# Reshaping a helical minibinder against CutA

The target was CutA, a bacterial divalent-cation tolerance protein: MTDKIVILSTCATEEEAERLARVLLDARLAACINVIPRVRSFYRWKGAIESGDECLLLIKSSRGLFGELKAALEKVHSYEVPEVVALPVVEGAANYLEWMTTNLRGHEGES

The starting design was a 90-residue minibinder: SSEERERLERRLERLNRGMERLEINLEKLFKERGYEGVTPESAEEILEELESESGEEVEFFKSLARAILDIMRSIEERIGEAEERLRELQ

A model of the two together, with the target as the first chain:
């Protein structure tokens, strides 16, 4: 069983997505971030169904870092209620999971 | 069109709300390090003073502050663009 998670988060533009990604990677709160530059979001807003284009971030991290990751996202995010949802990694290739560990904060050989 | 105008107006409302939230978050972030009443301009000055400091905690603080400031500038640009589009749709 691994402690790795994938966090889903959305933001308004690719520019915001890149800035968020750089903050999290520089702080080693994430090992890798994929940005899907255009998703169509449908949601209820003030009684009506609205839609809009957003960017989706797939943030690869660990369970122990979620609190700090969430706090960082909330501080820099322009949305009032930013989407921050963690999904557990059930299984992953061992070499990939180890690579994630070496690139996340709190690893013994941090570099 | 009327639909485009309404969409732009909602976008402007969200952008302005986002700007207000980031201003509050910027002030809070700097207050944690003992700076009071920080504005985007004074935050830039403080970050310049801290440029030579290193260490995990101070680098994280600088990274967050820089991100907030960069996103605020991006939002200002988008507000200006939306306002121009609304004037064109009169």
């Amino acid at each position: 069983m691994t402690d790795k998670i994938v966090i889903l988060s959305t933001c308004a533009t690719e520019e915001e997505a890149e800035r968020l990604a750089r903050v999290l990677l520089d702080a080693r709160l994430a090992a890798c971030i994929n940005v899907i530059p255009r998703v169509r979001s449908f949601y209820r807003w003030k009684g009506a169904i609205e839609s809009g284009d957003e960017c989706l971030l797939l943030i690869k991290s660990s369970r122990g870092l979620f609190g700090e990751l969430k706090a960082a996202l909330e501080k820099v995010h322009s949305y009032e209620v930013p989407e921050v949802v963690a999904l557990p990694v059930v299984e992953g290739a061992a070499n990939y999971l180890e690579w994630m560990t070496t690139n996340l904060r709190g690893h013994e050989g941090e570099s | 069109s009327s639909e485009e105008r309404e969409r732009l107006e909602r976008r402007l409302e969200r952008l302005n709300r986002g700007m207000e939230r980031l201003e509050i978050n910027l002030e809070k972030l700097f207050k944690e390090r003992g700076y009071e009443g920080v504005t985007p301009e004074s935050a830039e000055e403080i970050l310049e003073e801290l440029e030579s400091e290193s260490g995990e905690e101070v680098e994280f603080f600088k990274s967050l502050a820089r991100a907030i400031l960069d996103i605020m500038r991006s939002i200002e640009e988008r507000i200006g663009e939306a306002e121009e589009r609304l004037r064109e749709l009169q």

The site on CutA combined a charged helical patch (E15, E16 and R19), a nonpolar stretch (V23, A27, L29, A72 and V76), and a helix end running from K75 into a loop at H77 through E80. The binder met it with its first and third helices.

Every structure and outcome here was computed, and none was measured. Each mutant was built from the best design so far, the current lead, and compared with it.

## D70E

D70E was predicted to make little difference to binding. The binder's D70, on helix 3, lay against the target's R19 and formed a salt bridge with it. Glutamate kept both interactions, suggesting that the flexible arginine could accommodate an acid one carbon longer. The starting design remained the lead.

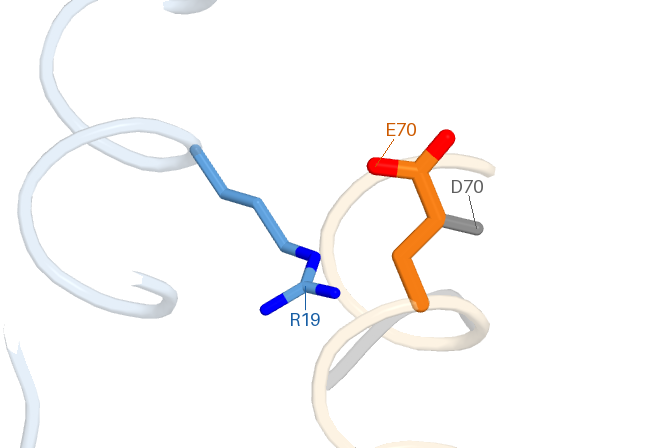
D70E beside the target's R19, with the old side chain in gray, the new one in orange and target residues in blue. In every panel, a dashed line is a polar contact in that particular model; some don't hold up in repeat predictions, and the text doesn't count them.

## M19L, D70R, I71E and R78E

With M19L, D70R, I71E and R78E, the binder ended up with weaker predicted binding. The mutant could not be placed reliably, so only the old contacts offered clues. On helix 3, D70 had paired with the target's R19, I71 had rested on its E16, R19 and V76, and R78 had paired with its E16. The binder's M19 had no steady contact. Reversing two charges and charging a nonpolar contact could each have hurt, but the mutant was dropped without separating them.

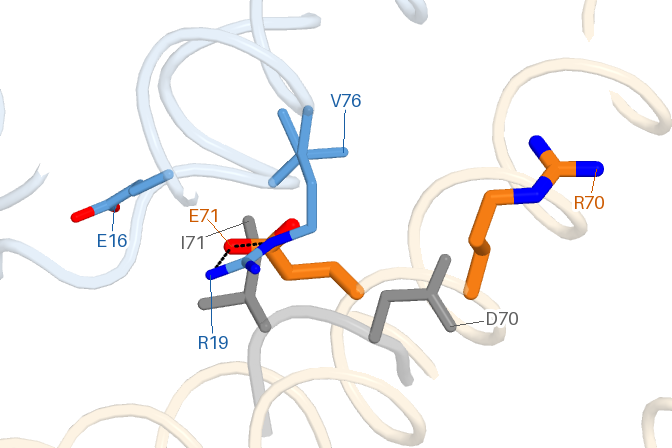
I71E and D70R with the target's E16, R19 and V76.

## N16R, G18I, N25Q and S63E

In silico, the affinity of the N16R, G18I, N25Q and S63E mutant fell below the current lead's, and no dependable pose emerged. The binder's N16 had made no lasting contact, while G18 and S63 had only grazed the target's S78 and V23. N25, on helix 1, had more to lose: hydrogen bonds to the backbone of the target's E74 and K75. A longer amide may have fitted poorly there, though any of the swaps could have contributed.

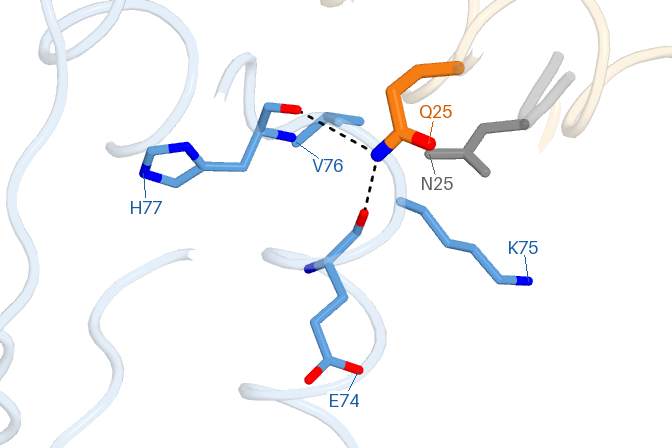
N25Q with the target's E74, K75, V76 and H77.

## N25E

N25E made predicted binding deteriorate sharply, leaving no trustworthy model of the complex. Asparagine can donate hydrogen bonds to the backbone carbonyls exposed at the end of a helix, as around the target's E74 and K75. Glutamate is longer and cannot ordinarily donate, so it likely put a negative charge where a donor was needed. N25 stayed.

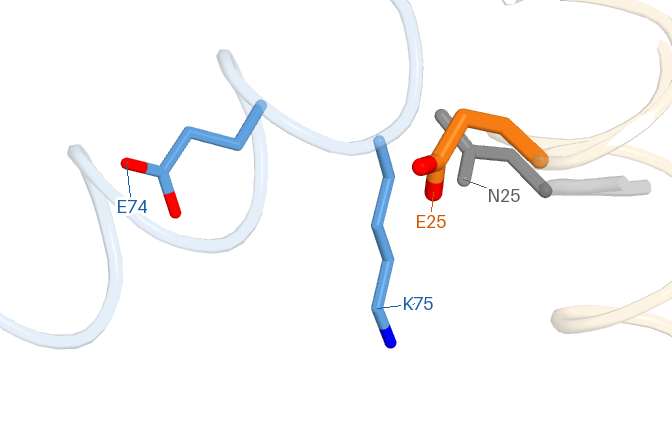
N25E with the target's E74 and K75.

## G18R, R21Q, R33A and E84R

Together, G18R, R21Q, R33A and E84R were predicted to improve binding. On helix 1, G18 had only brushed the target's S78. Arginine lay along that serine, hydrogen-bonded to it and formed a salt bridge with the target's E16. One turn away, Q21 kept the old arginine's contacts with the target's S78 and E80, but lost those with Y79, including a backbone hydrogen bond. Binder positions 33 and 84 had no steady contact before or after.

R18 was the most plausible source of the gain, although it was never tested alone. All four swaps were carried forward in the new lead.

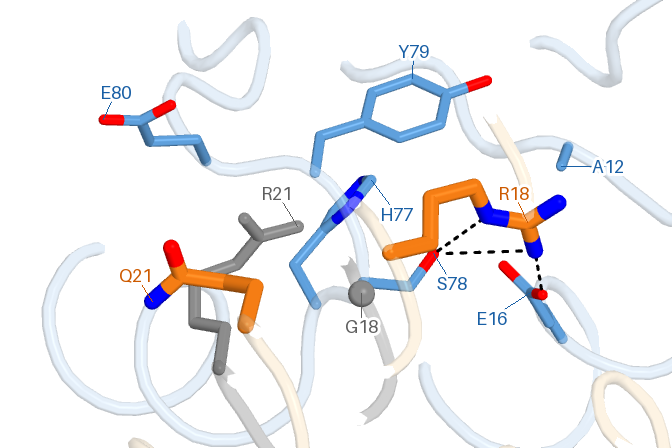
R21Q and G18R with the target's A12, E16 and H77 through E80.

## D70E on the new lead

As for D70E in this background, the binder was expected to bind about as well as before. Either acid again leaned on the target's R19 and formed the salt bridge, so charge appeared to matter more than length. The current lead kept D70.

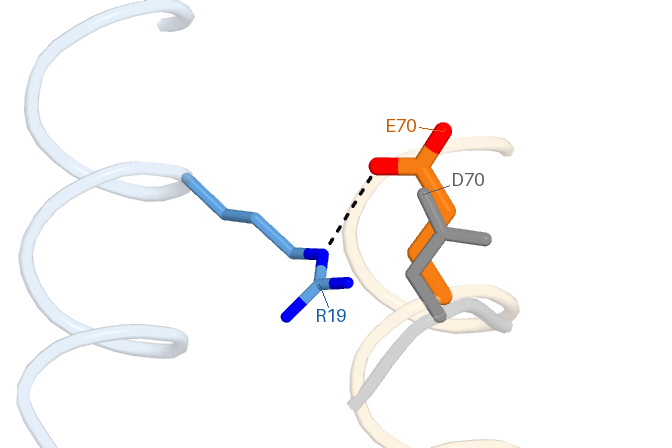
D70E with the target's R19.

## D70W

The D70W mutant's computed affinity declined relative to the current lead. Tryptophan spread across the target's E15, E16 and R19, but gave up the salt bridge to R19. The binder's S74 also lost its hydrogen bond to the target's E15. Broader coverage of this charged patch apparently did not repay the lost polar interactions, and the swap was set aside.

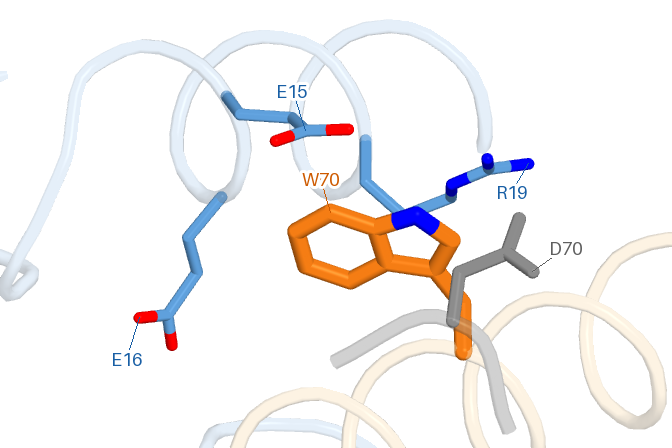
D70W with the target's E15, E16 and R19.

## I71V

With I71V, modelled binding dropped steeply, and the binder had no convincing placement. In the current lead, I71 nestled against the target's E16 and R19, whose side chains have nonpolar stems beneath their charged tips. Valine is just one carbon smaller, so this looked like a snug fit that needed isoleucine's reach, though the old contacts alone did not explain so large a loss.

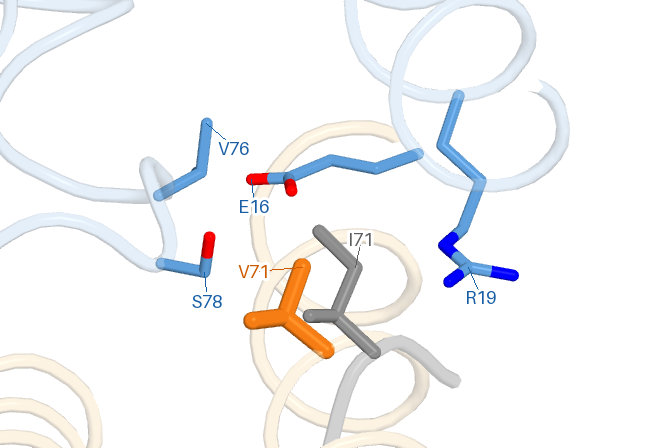
I71V with the target's E16, R19, V76 and S78.

## R14E, S63L, I68L and R78Y

R14E, S63L, I68L and R78Y together were expected to impair binding. On helix 1, R14E gave up a salt bridge with the target's E50. On helix 3, L63 settled against the target's V23 and D26 and Y78 against its T13, while L68 kept the contact with V76 but not K75.

Elsewhere, the binder's R11 gained a hydrogen bond to the target's A12 backbone. However, R18 lost its polar bonds to the target's E16 and S78, and N25 lost its bond to the K75 backbone. Those losses may have outweighed the added packing, and the lead was unchanged.

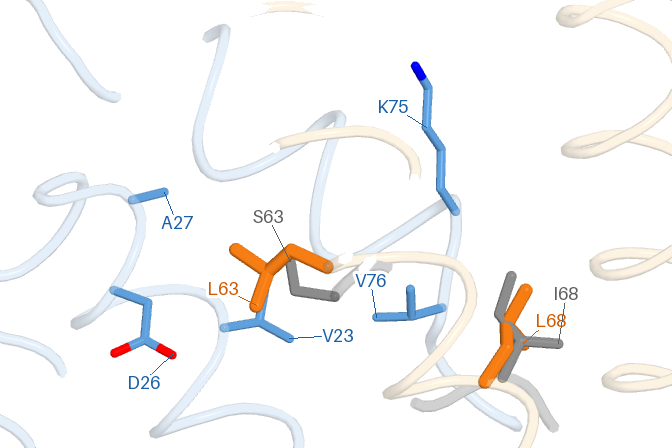
I68L and S63L with the target's V23, D26, A27, K75 and V76.

## N25D

As for N25D, the binder ended up binding far worse in the prediction, with no reliable pose. In the current lead, N25 hydrogen-bonded to the backbone of the target's K75 and H77. Aspartate has almost the same shape but replaces the amide's donor group with a charged oxygen. Alongside N25E, this suggested that the position needed a neutral donor, since the right length was not enough.

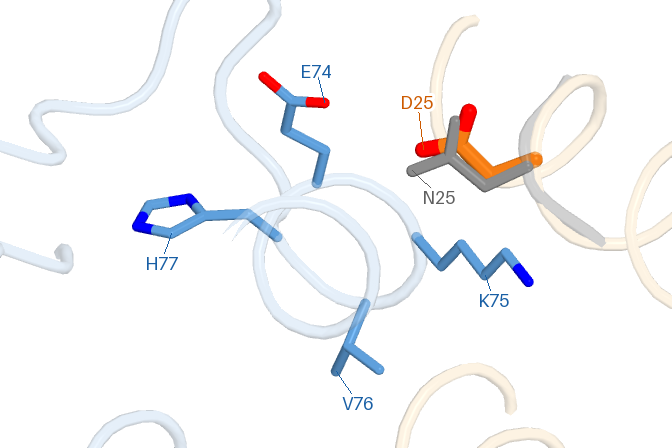
N25D, laid onto the earlier design's pose, with the target's E74 through H77.

## R17V, R18H, Q21K and I68A

In silico, combining R17V, R18H, Q21K and I68A lowered affinity. The binder's V17 found new contacts with the target's W45 and E80. H18 sat against the target's S78 and Y79 but made neither of arginine's polar bonds. K21 held on to only the target's E80, and A68 to only V76. The binder's N25 and S74 also lost hydrogen bonds to the target's K75 and E15. The thinner polar network was a plausible cause, and none of these swaps was kept.

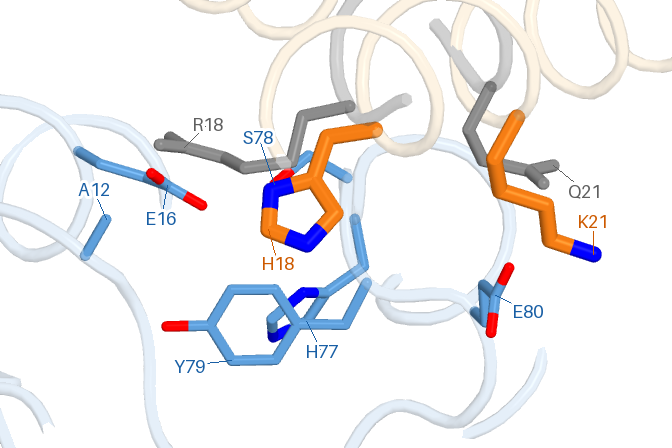
R18H and Q21K with the target's A12, E16 and H77 through E80.

## E13R, R18I, S63E and D70R

Under E13R, R18I, S63E and D70R, predicted binding deteriorated badly, and the complex could not be modelled with confidence. The binder's E13 and S63 had made little or no contact. R18I and D70R, however, removed the charges that had paired with the target's E16 and R19, and the latter put a positive charge where R19 could repel it. Losing both salt bridges may have been too much.

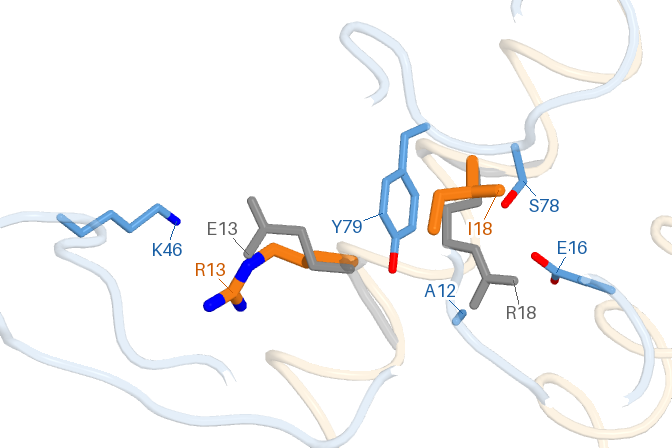
R18I and E13R, laid onto the earlier design's pose, with the target's A12, E16, K46, S78 and Y79.

## R18T, N25Y, F60M and D70E

R18T, N25Y, F60M and D70E were predicted to weaken binding greatly, and the mutant's position was uncertain. D70E had been neutral alone, which pointed toward the others. Threonine was likely too short to replace R18's links to the target's E16 and S78, and tyrosine too bulky for N25's place against the target backbone. F60M removed the ring that had covered the target's A27 and L29. Their separate effects remained unknown.

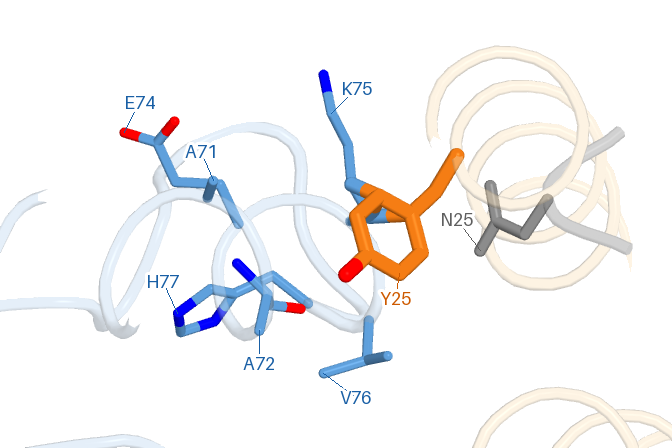
N25Y with the target's A71, A72 and E74 through H77.

## R17H, R18I, L22F and I68F

With R17H, R18I, L22F and I68F, the binder ended up much poorer in computed binding and lacked a credible pose. Its R17 had held no steady contact, but R18I again removed the partner of the target's E16. L22 had lain against the target's S78, and I68 against K75 and V76, so two phenylalanines may also have crowded the interface. The current lead stood.

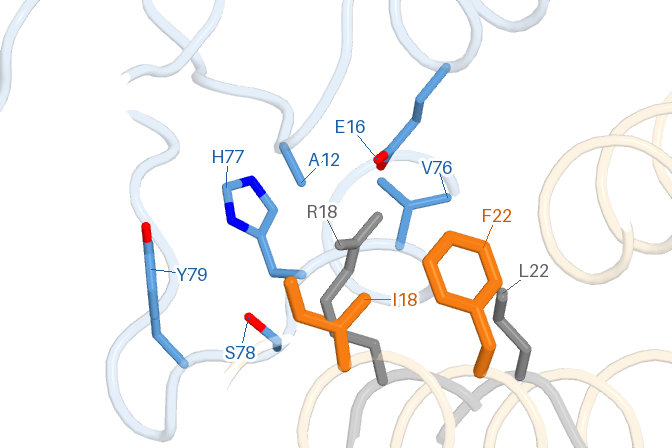
R18I and L22F with the target's A12, E16 and V76 through Y79.

## E13Q, Q21H, L29W and D70V

The modelled affinity of the E13Q, Q21H, L29W and D70V mutant was lower than the current lead's. On helix 1, Q13 stayed clear of the target, H21 restored a hydrogen bond to the target's Y79 backbone, and W29 pressed against K75, which leucine had only skimmed. V70 still touched the target's R19 but could form no salt bridge, and the binder's S74 lost its bond to E15. That echoed D70W, making D70V a reasonable suspect in this discarded set.

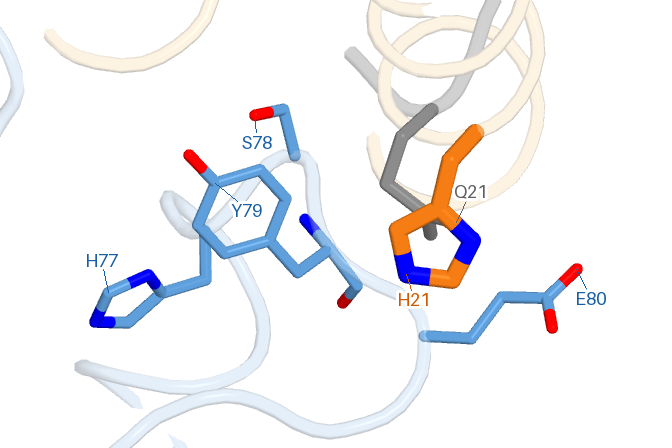
Q21H with the target's H77, S78, Y79 and E80.

## L64M

L64M improved predicted binding by a large margin. On helix 3, leucine had contacted the target's A72 and V76. Methionine kept both and also reached K75, plausibly because its longer, unbranched chain could follow the surface more closely. Elsewhere, the binder's R18 gained contact with the target's A12, while A67 lost contact with V76 and I68 with K75. The swap was kept.

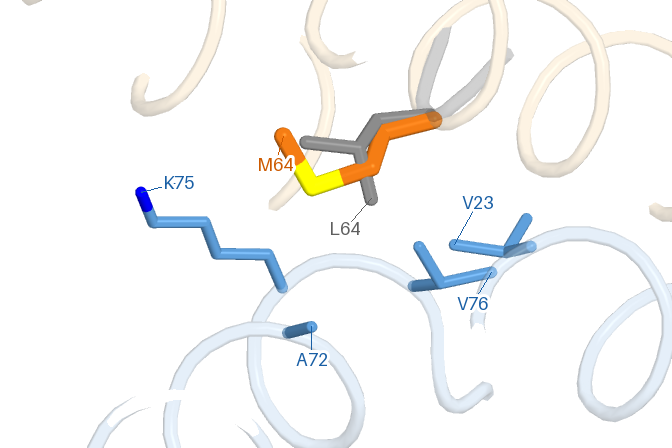
L64M with the target's V23, A72, K75 and V76.

## What CutA wants from a binder

The best design overall carried G18R, R21Q, R33A, L64M and E84R. It had a confidently modelled interface and was predicted to bind far better than the start.

Its sequence was: SSEERERLERRLERLNRRMEQLEINLEKLFKEAGYEGVTPESAEEILEELESESGEEVEFFKSMARAILDIMRSIEERIGEAERRLRELQ

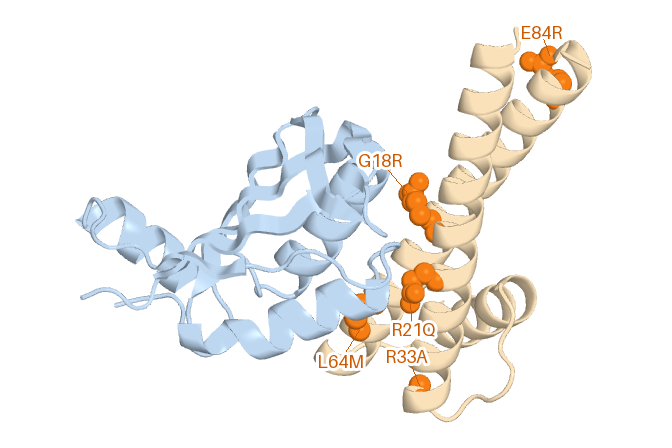
The final complex, with the target in pale blue, the binder in pale orange and the side chains that differ from the start as orange spheres.

The predictions favored a nonpolar center flanked by well-matched polar groups. The clearest evidence came from single swaps: methionine at binder position 64 against the target's A72, K75 and V76; isoleucine at 71 against E16 and R19; either acid at 70 opposite R19; and asparagine at 25 for the backbone at K75 and H77.

Arginine at binder position 18, reaching the target's E16 and S78, was also favored, though only in combined swaps. The binder's F60 and I68 completed the nonpolar center, Q21 and L22 lay along the target's loop, and E32, E56 and R78 paired with the target's K75, R105 and E15, but none was tested alone.

The predictions argued against putting an acid at 25, shortening I71, or trading the charges at 18 and 70 for uncharged side chains. Several mutants gained contacts while losing salt bridges or hydrogen bonds, and were computed to bind worse. The models favored closer packing that left those polar bonds intact.